Nanobody variants against Mut7-C ubiquitin

The nanobody covered a largely helical patch of Mut7-C ubiquitin, where exposed aromatic side chains and a proline lay among charged and polar residues, with loops at the rim. All structures were predicted, and every statement about binding rests on computed assessments of their interfaces, not on measurement.

Target sequence: MCGKSNKIEIRGFLQLDSYIRKKYGSMPVFLEVEGPLSGFELAYRMGIDPQDVEVIFVNGFVQGLDYTINPGDRMAFLPPGCPGPYRIALGFYGKNQDNEANFKIINRKKK

Starting nanobody sequence: EVQLVESGGGLVQAGGSLRLSCVASGIIVSDHTIAWYRQPPGNERDWVATIKDSKTHYADSVKGRFTVSRDNAKNTLYLQMNSLEPEDTATYYCWDYNTRIWGQGTLVTVSS

Modelled complex:
Amino acid sequence: MCGKSNKIEIRGFLQLDSYIRKKYGSMPVFLEVEGPLSGFELAYRMGIDPQDVEVIFVNGFVQGLDYTINPGDRMAFLPPGCPGPYRIALGFYGKNQDNEANFKIINRKKK
Amino acid sequence: EVQLVESGGGLVQAGGSLRLSCVASGIIVSDHTIAWYRQPPGNERDWVATIKDSKTHYADSVKGRFTVSRDNAKNTLYLQMNSLEPEDTATYYCWDYNTRIWGQGTLVTVSS
């Protein structure tokens, strides 16, 4: 019972940092949750349009927005347009070659 | 070229049901994360639901009433909408997370 946080530690990058600071008055934000939820659900609860998020960072690892976030996790929302070297280091590029168009489209169409 | 084409919208009375379709081309829907969004008249677009593999996620306002499903053979997603309320009136869009491509939308009007 005791010893586990029922809160998620949340940060945002770039314009999402500004949004979260404006709405919640702090950075990071700690949100109480009743159980696991996806990045889509968390974004929705925070009033963040999932389209404004490219990926999330959870406990030191990059994940898609569909990833399940657990109570006690630390996470960040990363918008499209993060610097290229940062995105490469986090694995945003060079995914499945069958999705080469996805990779290129993500880099072109959302900038 | 990636395209998403929604259909199935229309006029329905409160308490009714409607099923929307999103037919994809240029992608294999089972390999992607696809979402449904809606835009109420005069308001911003809101996320509704997402499907990836066998997992689905829903906005709190639609949980228990809306169901996303996928027919891989037809490369099509569905949004089954039950117990419809006037607040569900919106243009409904499908969106491919991986390519960032939107469909054109289909209008759903729920009358009281």
């Amino acid at each position: 019972m005791c010893g586990k946080s029922n809160k998620i530690e949340i940060r945002g990058f770039l314009q999402l940092d500004s949004y979260i600071r404006k709405k919640y008055g702090s950075m990071p934000v700690f949100l109480e949750v009743e159980g696991p939820l996806s990045g889509f659900e968390l974004a929705y609860r925070m009033g963040i349009d999932p389209q404004d998020v490219e990926v999330i960072f959870v406990n030191g690892f990059v994940q898609g927005l569909d990833y399940t976030i657990n109570p006690g996790d630390r996470m960040a929302f990363l918008p499209p347009g993060c610097p290229g070297p940062y995105r490469i280091a986090l694995g945003f590029y060079g995914k499945n070659q069958d999705n080469e168009a996805n990779f290129k489209i993500i880099n072109r169409k959302k900038k | 070229e990636v395209q998403l084409v929604e259909s199935g919208g229309g006029l329905v009375q409160a308490g009714g049901s409607l099923r929307l379709s999103c037919v994809a081309s240029g992608i294999i829907v089972s390999d992607h994360t696809i979402a449904w969004y809606r835009q109420p008249p005069g308001n911003e677009r809101d996320w509704v639901a997402t499907i990836k593999d066998s997992k689905t996620h829903y906005a709190d306002s639609v949980k228990g009433r809306f169901t996303v499903s996928r027919d891989n053979a037809k490369n099509t997603l569905y949004l089954q909408m039950n117990s419809l309320e006037p607040e569900d009136t919106a243009t409904y869009y499908c969106w491919d997370y991986n390519t960032r491509i939107w469909g054109q939308g289909t209008l759903v009007t729920v009358s009281s």

Residues are numbered sequentially along each chain, not by an antibody convention. The nanobody met the target with both its CDR loops and its framework. Every edit was to the binder, and each variant was built on and compared with the incumbent, the best design up to that point.

S30R+T50V changed a CDR1 serine with no stable target contact and a CDR2 threonine that lay against target F40. The modelled interface improved, and this variant became the incumbent. Binder R30 also stayed clear of the target, while V50 still met F40. Replacing a hydroxyl with a methyl may have suited the aromatic neighbour, but neither edit was tested alone.

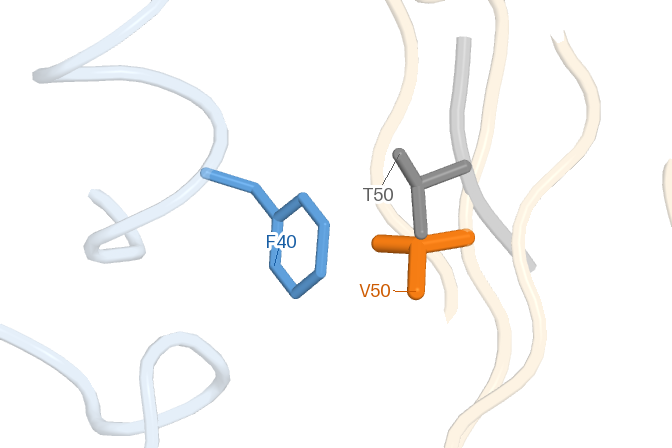
T50V beside target F40, with the old side chain in gray, the new one in orange and target residues in blue. Each close-up shows one of several predicted models, with close polar atoms joined by dashes; the text goes by what most predictions agree on, which may be fewer bonds.

H57F+Y97R replaced a CDR2 histidine that touched target S38 and E41, and a CDR3 tyrosine that packed against target F40, E54, G64 and L65 and hydrogen-bonded to the E54 and L65 backbone. The pair was expected to hurt. The pose shifted: binder F57 met target S38, F40 and D66, and R97 hydrogen-bonded to the backbone of target P50, V53 and E54. Binder K52 and K55 gained salt bridges to target D66, and binder D60 reached target Y44. However, binder T33, W95 and position 97 all left target F40, and binder R100 lost its bond to the target V53 backbone. The new polar contacts perhaps could not repay the lost packing.

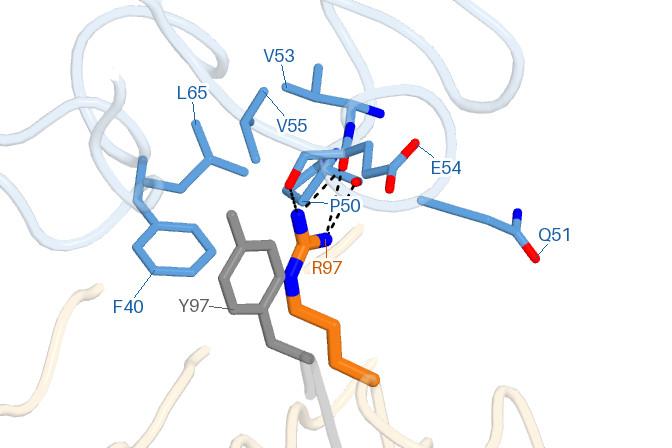
Y97R with target F40, P50, V53, E54 and L65.

H57F+Y58H paired the same replacement of the histidine near target S38 and E41 with an edit to its neighbour, which only grazed E41. The modelled interface deteriorated sharply. No reliable pose emerged, unlike in the previous H57F variant, so binder Y58 may have mattered for supporting CDR2.

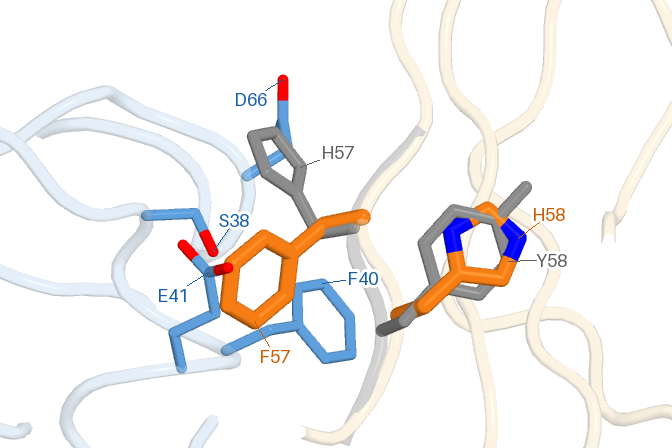
H57F+Y58H overlaid on the incumbent's pose, with target S38, F40, E41 and D66.

I28L+H57F+Y97R again replaced the histidine by target S38 and the tyrosine on target F40, adding an edit at a CDR1 isoleucine with no lasting contact. This was expected to hurt. Binder L28 did not engage the target, and the shifted pose and contacts matched those of H57F+Y97R, so I28L made no evident difference.

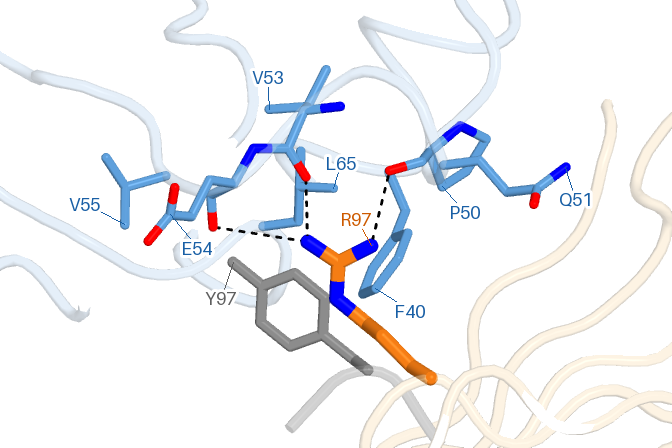
Y97R with target F40, P50, Q51, V53 and E54.

D53Y+N98I+T99S altered one CDR2 and two CDR3 residues, none in steady contact with the target. The modelled interface deteriorated severely, and the binder could not be placed with confidence. Contacts did not explain this; altered loop shape was one possibility.

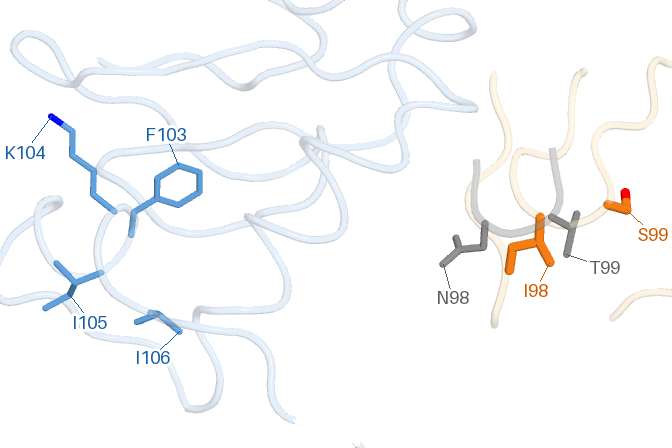
N98I and T99S with target F103, K104, I105 and I106.

In V50L+H57R+T99I, the old valine had touched target F40, the histidine target S38 and E41, and the threonine nothing consistently. The edits were expected to hurt badly. No dependable complex was predicted. Leucine may have crowded F40, or the flexible arginine may have packed less well than a ring.

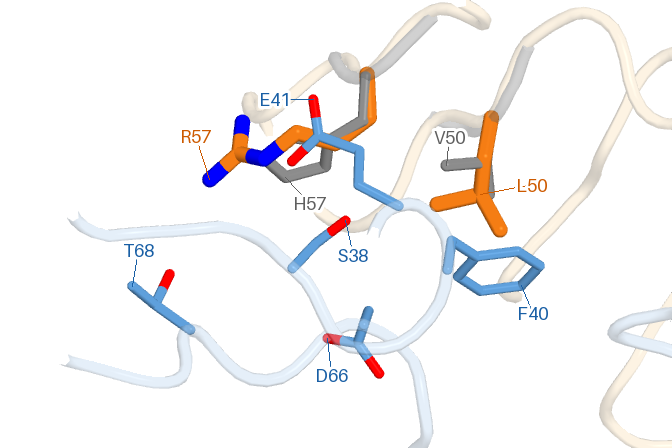
H57R and V50L overlaid on the incumbent's pose, with target S38, F40, E41 and D66.

H32E+V50M+H57Q changed the same contacts with target F40, S38 and E41, together with a CDR1 histidine that had no steady partner. Again the modelled interface deteriorated greatly, leaving the pose uncertain. A longer side chain at binder position 50 and loss of the ring at 57 were plausible causes, though the added negative charge could also have contributed.

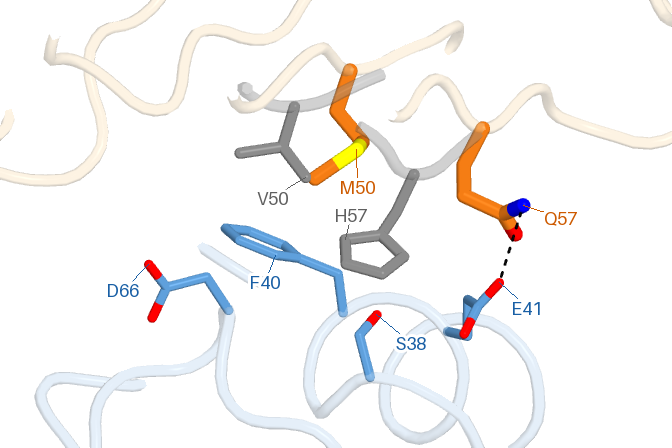
H57Q and V50M with target S38, F40, E41 and D66.

V50T+H57F+Y97F restored threonine against target F40, replaced the histidine by target S38 and E41, and removed the hydroxyl from the tyrosine lying on target F40, E54, G64 and L65. The combination was expected to help and became the incumbent, retaining S30R. The pose shifted, with binder T50 still on target F40, F57 on target S38, F40 and D66, and F97 on target F40 and P50. Salt bridges formed from binder K52 and K55 to target D66 and from binder D60 to target R45. As in the Y97R variants, binder T33 and W95 left F40, and R100 lost the target V53 backbone. Here, however, position 97 kept a ring on F40, which may explain the different result, although position 50 differed too.

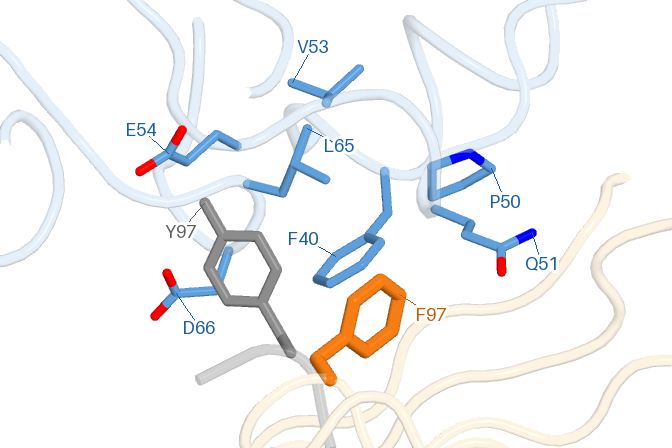
Y97F with target F40, P50, E54 and L65.

T50W+K52Q+F57T changed the threonine on target F40, a lysine paired with target D66, and the phenylalanine spanning target S38, F40 and D66. The modelled interface deteriorated markedly, with no trustworthy pose. Added bulk, lost charge and lost aromatic packing were all possible reasons.

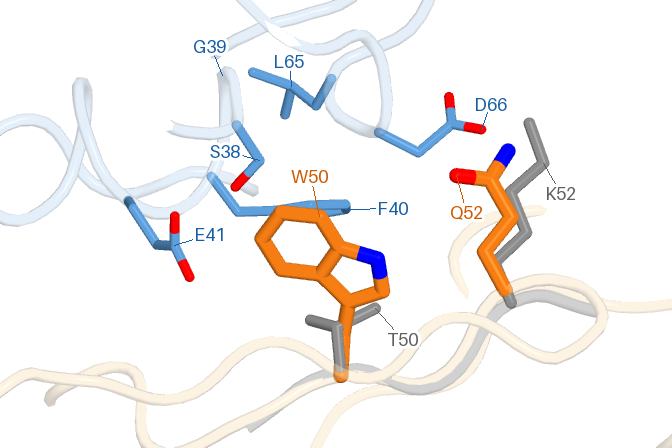
K52Q and T50W overlaid on the incumbent's pose, with target S38, F40 and D66.

V29L+F57S combined an edit at a CDR1 valine lacking stable contacts with removal of the ring that covered target S38, F40 and D66. It was expected to hurt considerably. The binder's placement became unreliable, probably because serine was too small to cover that surface, although V29L was not tested separately.

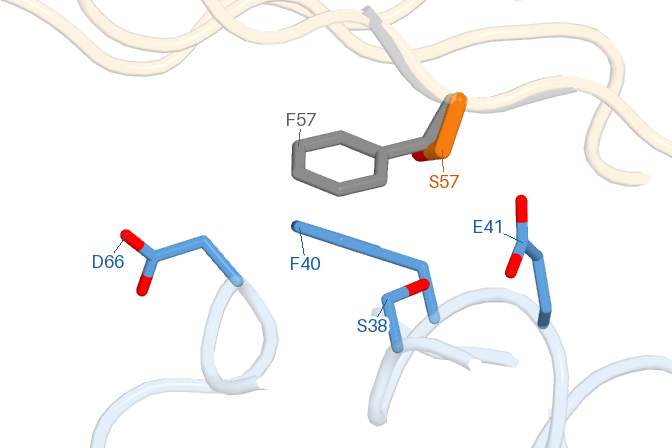
F57S overlaid on the incumbent's pose, with target S38, F40, E41 and D66.

F57N+F97S replaced both phenylalanines that bordered target F40, the latter also touching target P50. A steep deterioration of the modelled interface followed, and no pose was convincing. Small polar side chains presumably left this hydrophobic patch poorly covered.

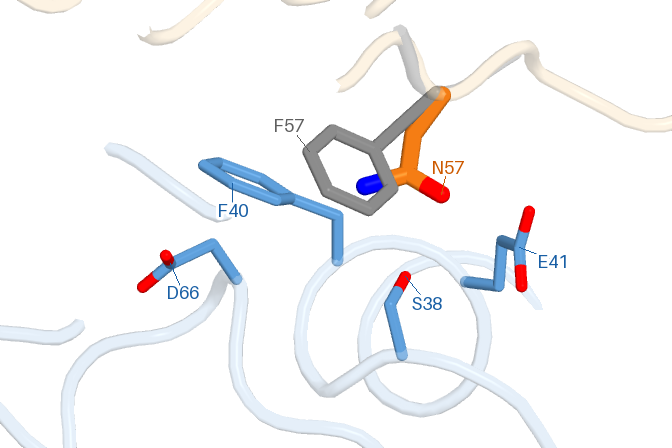
F57N overlaid on the incumbent's pose, with target S38, F40, E41 and D66.

K55H+R100S changed the other lysine paired with target D66 and the CDR3 arginine that hydrogen-bonded to the target Q51 backbone. These edits were expected to hurt substantially. The complex was not confidently modelled. Histidine is mostly neutral and serine is short, so either polar link may have been lost.

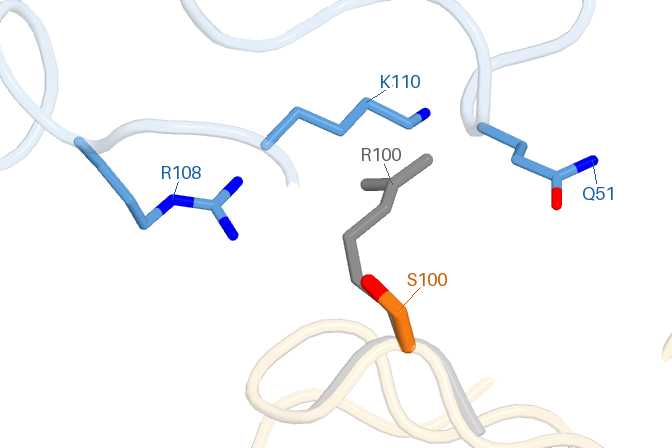
R100S overlaid on the incumbent's pose, with target Q51, R108 and K110.

T50Q+K55R+F97Y edited the threonine on target F40, a lysine bridging to target D66, and the phenylalanine on target F40 and P50. The modelled interface deteriorated heavily, and the pose was unresolved. Because arginine kept the charge and tyrosine had served in earlier incumbents, the longer glutamine was a reasonable suspect, though unproven.

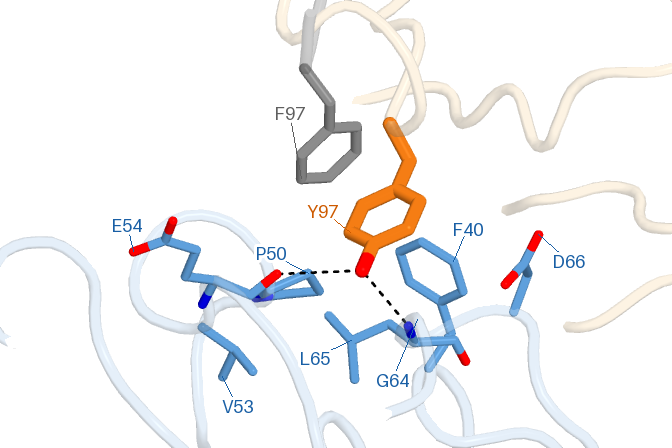
F97Y with target F40, P50, E54 and L65.

K55D+F57L+F97L reversed the charge of a lysine facing target D66 and exchanged both rings around target F40 for leucines. The set was expected to hurt severely. No credible pose remained. Aspartate would be likely to repel D66, so the variant could not show whether leucine alone could stand in for the rings.

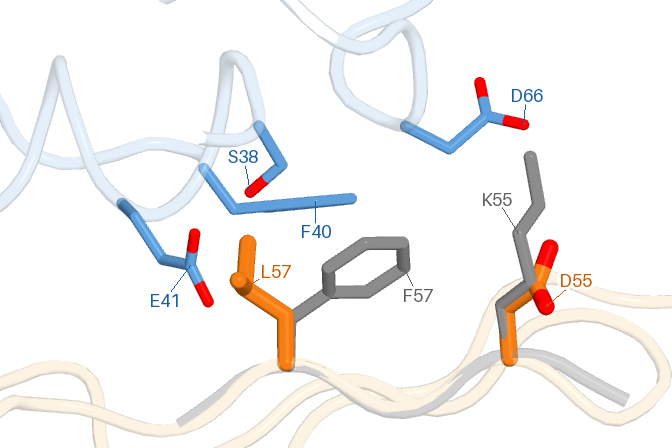
F57L and K55D overlaid on the incumbent's pose, with target S38, F40, E41 and D66.

N98R+R100Y put arginine at a CDR3 position without a steady contact and removed the arginine bonded to the target Q51 backbone. The modelled interface deteriorated strongly, without a well-defined pose. Moving the charge along the loop apparently did not substitute for binder R100, or the edits disturbed CDR3.

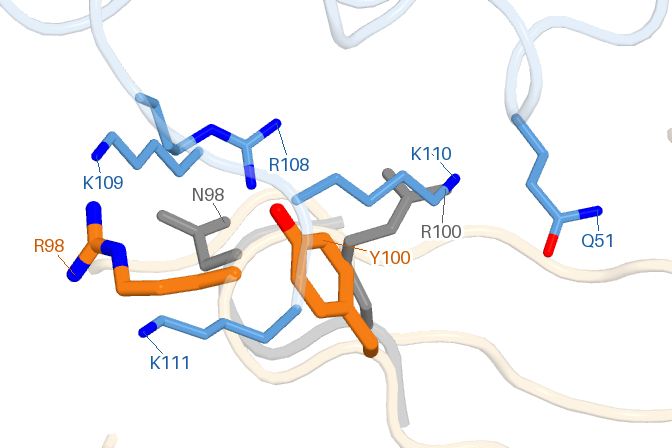
R100Y and N98R overlaid on the incumbent's pose, with target Q51, R108, K109 and K110.

T50L+F57W enlarged two CDR2 residues that both rested on target F40, the second also touching target S38 and D66. This was expected to hurt greatly. The prediction gave no secure placement. Both side chains remained suited to hydrophobic packing, so crowding was a likely cause.

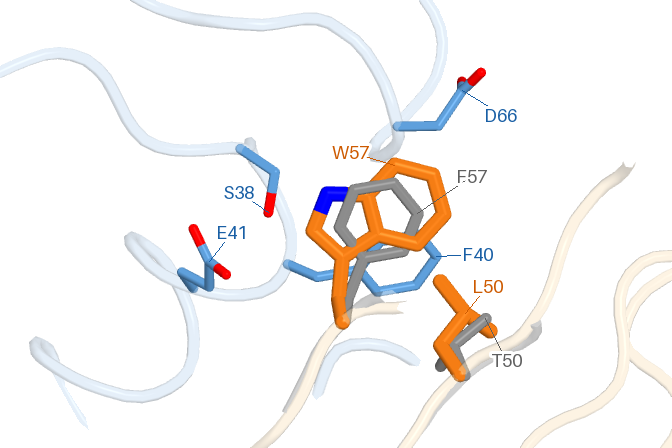
F57W and T50L overlaid on the incumbent's pose, with target S38, F40, E41 and D66.

S54G+F57S+F97Y changed a CDR2 serine with no persistent contact and the two phenylalanines flanking target F40. The modelled interface deteriorated by a wide margin, and the pose was again in doubt. The shared result with V29L+F57S pointed toward loss of the ring at binder position 57, without isolating it.

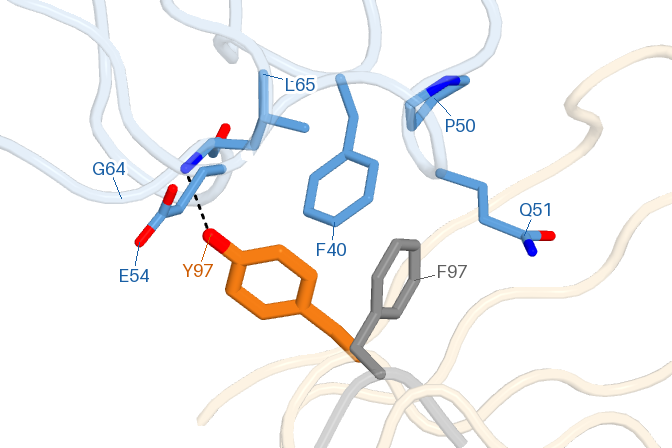
F97Y with target F40, P50, Q51 and L65.

K52R+F57H exchanged a lysine bridging to target D66 for arginine and returned histidine to the position over target S38, F40 and D66. It was expected to hurt markedly, though a pose was retained. Binder R52 kept the salt bridge, and H57 kept the packing and added a hydrogen bond to target S38, but binder K55 lost its bridge to D66. That loss and a more polar ring beside F40 may have contributed, yet the contact changes seemed modest for so large a decline.

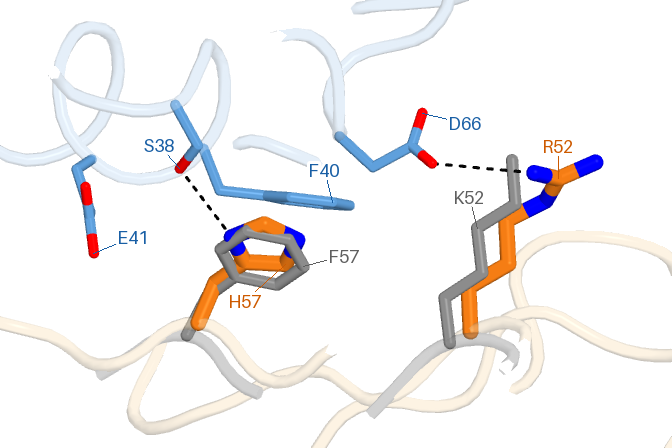
F57H and K52R with target S38, F40, E41 and D66.

The best design overall came from V50T+H57F+Y97F and differed from the start by S30R+H57F+Y97F. Its modelled interface was greatly improved over the starting one, although predicted with only moderate confidence.

Final nanobody sequence: EVQLVESGGGLVQAGGSLRLSCVASGIIVRDHTIAWYRQPPGNERDWVATIKDSKTFYADSVKGRFTVSRDNAKNTLYLQMNSLEPEDTATYYCWDFNTRIWGQGTLVTVSS

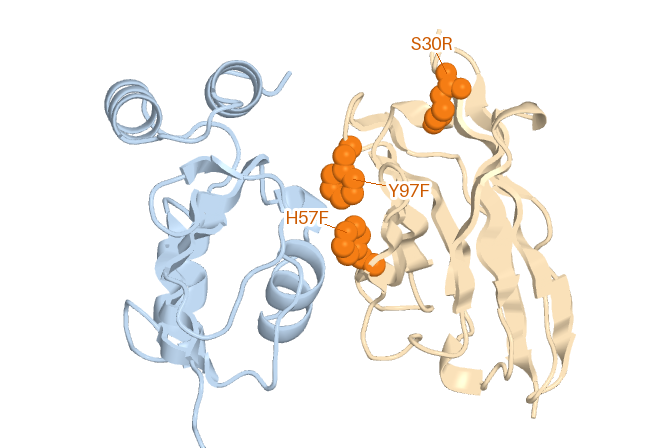
The whole final complex, with the target in pale blue, the binder in pale orange and side chains differing from the start as orange spheres.

The predictions favored a binder that surrounded target F40 with phenylalanines at positions 57 and 97, framework W47, and a small branched residue, threonine or valine, at 50. They favored lysines at binder 52 and 55 facing target D66. Binder R100 and Y37 hydrogen-bonded to the target Q51 backbone, with W95 and W102 packed against that residue. The unedited framework also linked binder Y37 to target D49, S61 to target Y44, D60 to target R45 and K63 to target E41, although K63 lay near the like charge of R45.

The predictions disfavored variants with larger residues at binder 50, small polar residues at 57, non-aromatic residues at 97, or loss of positive charge at 52, 55 or 100, and even edits away from the contacts were not reliably harmless. Because edits always came in combination, these preferences remain inferences about predicted binding.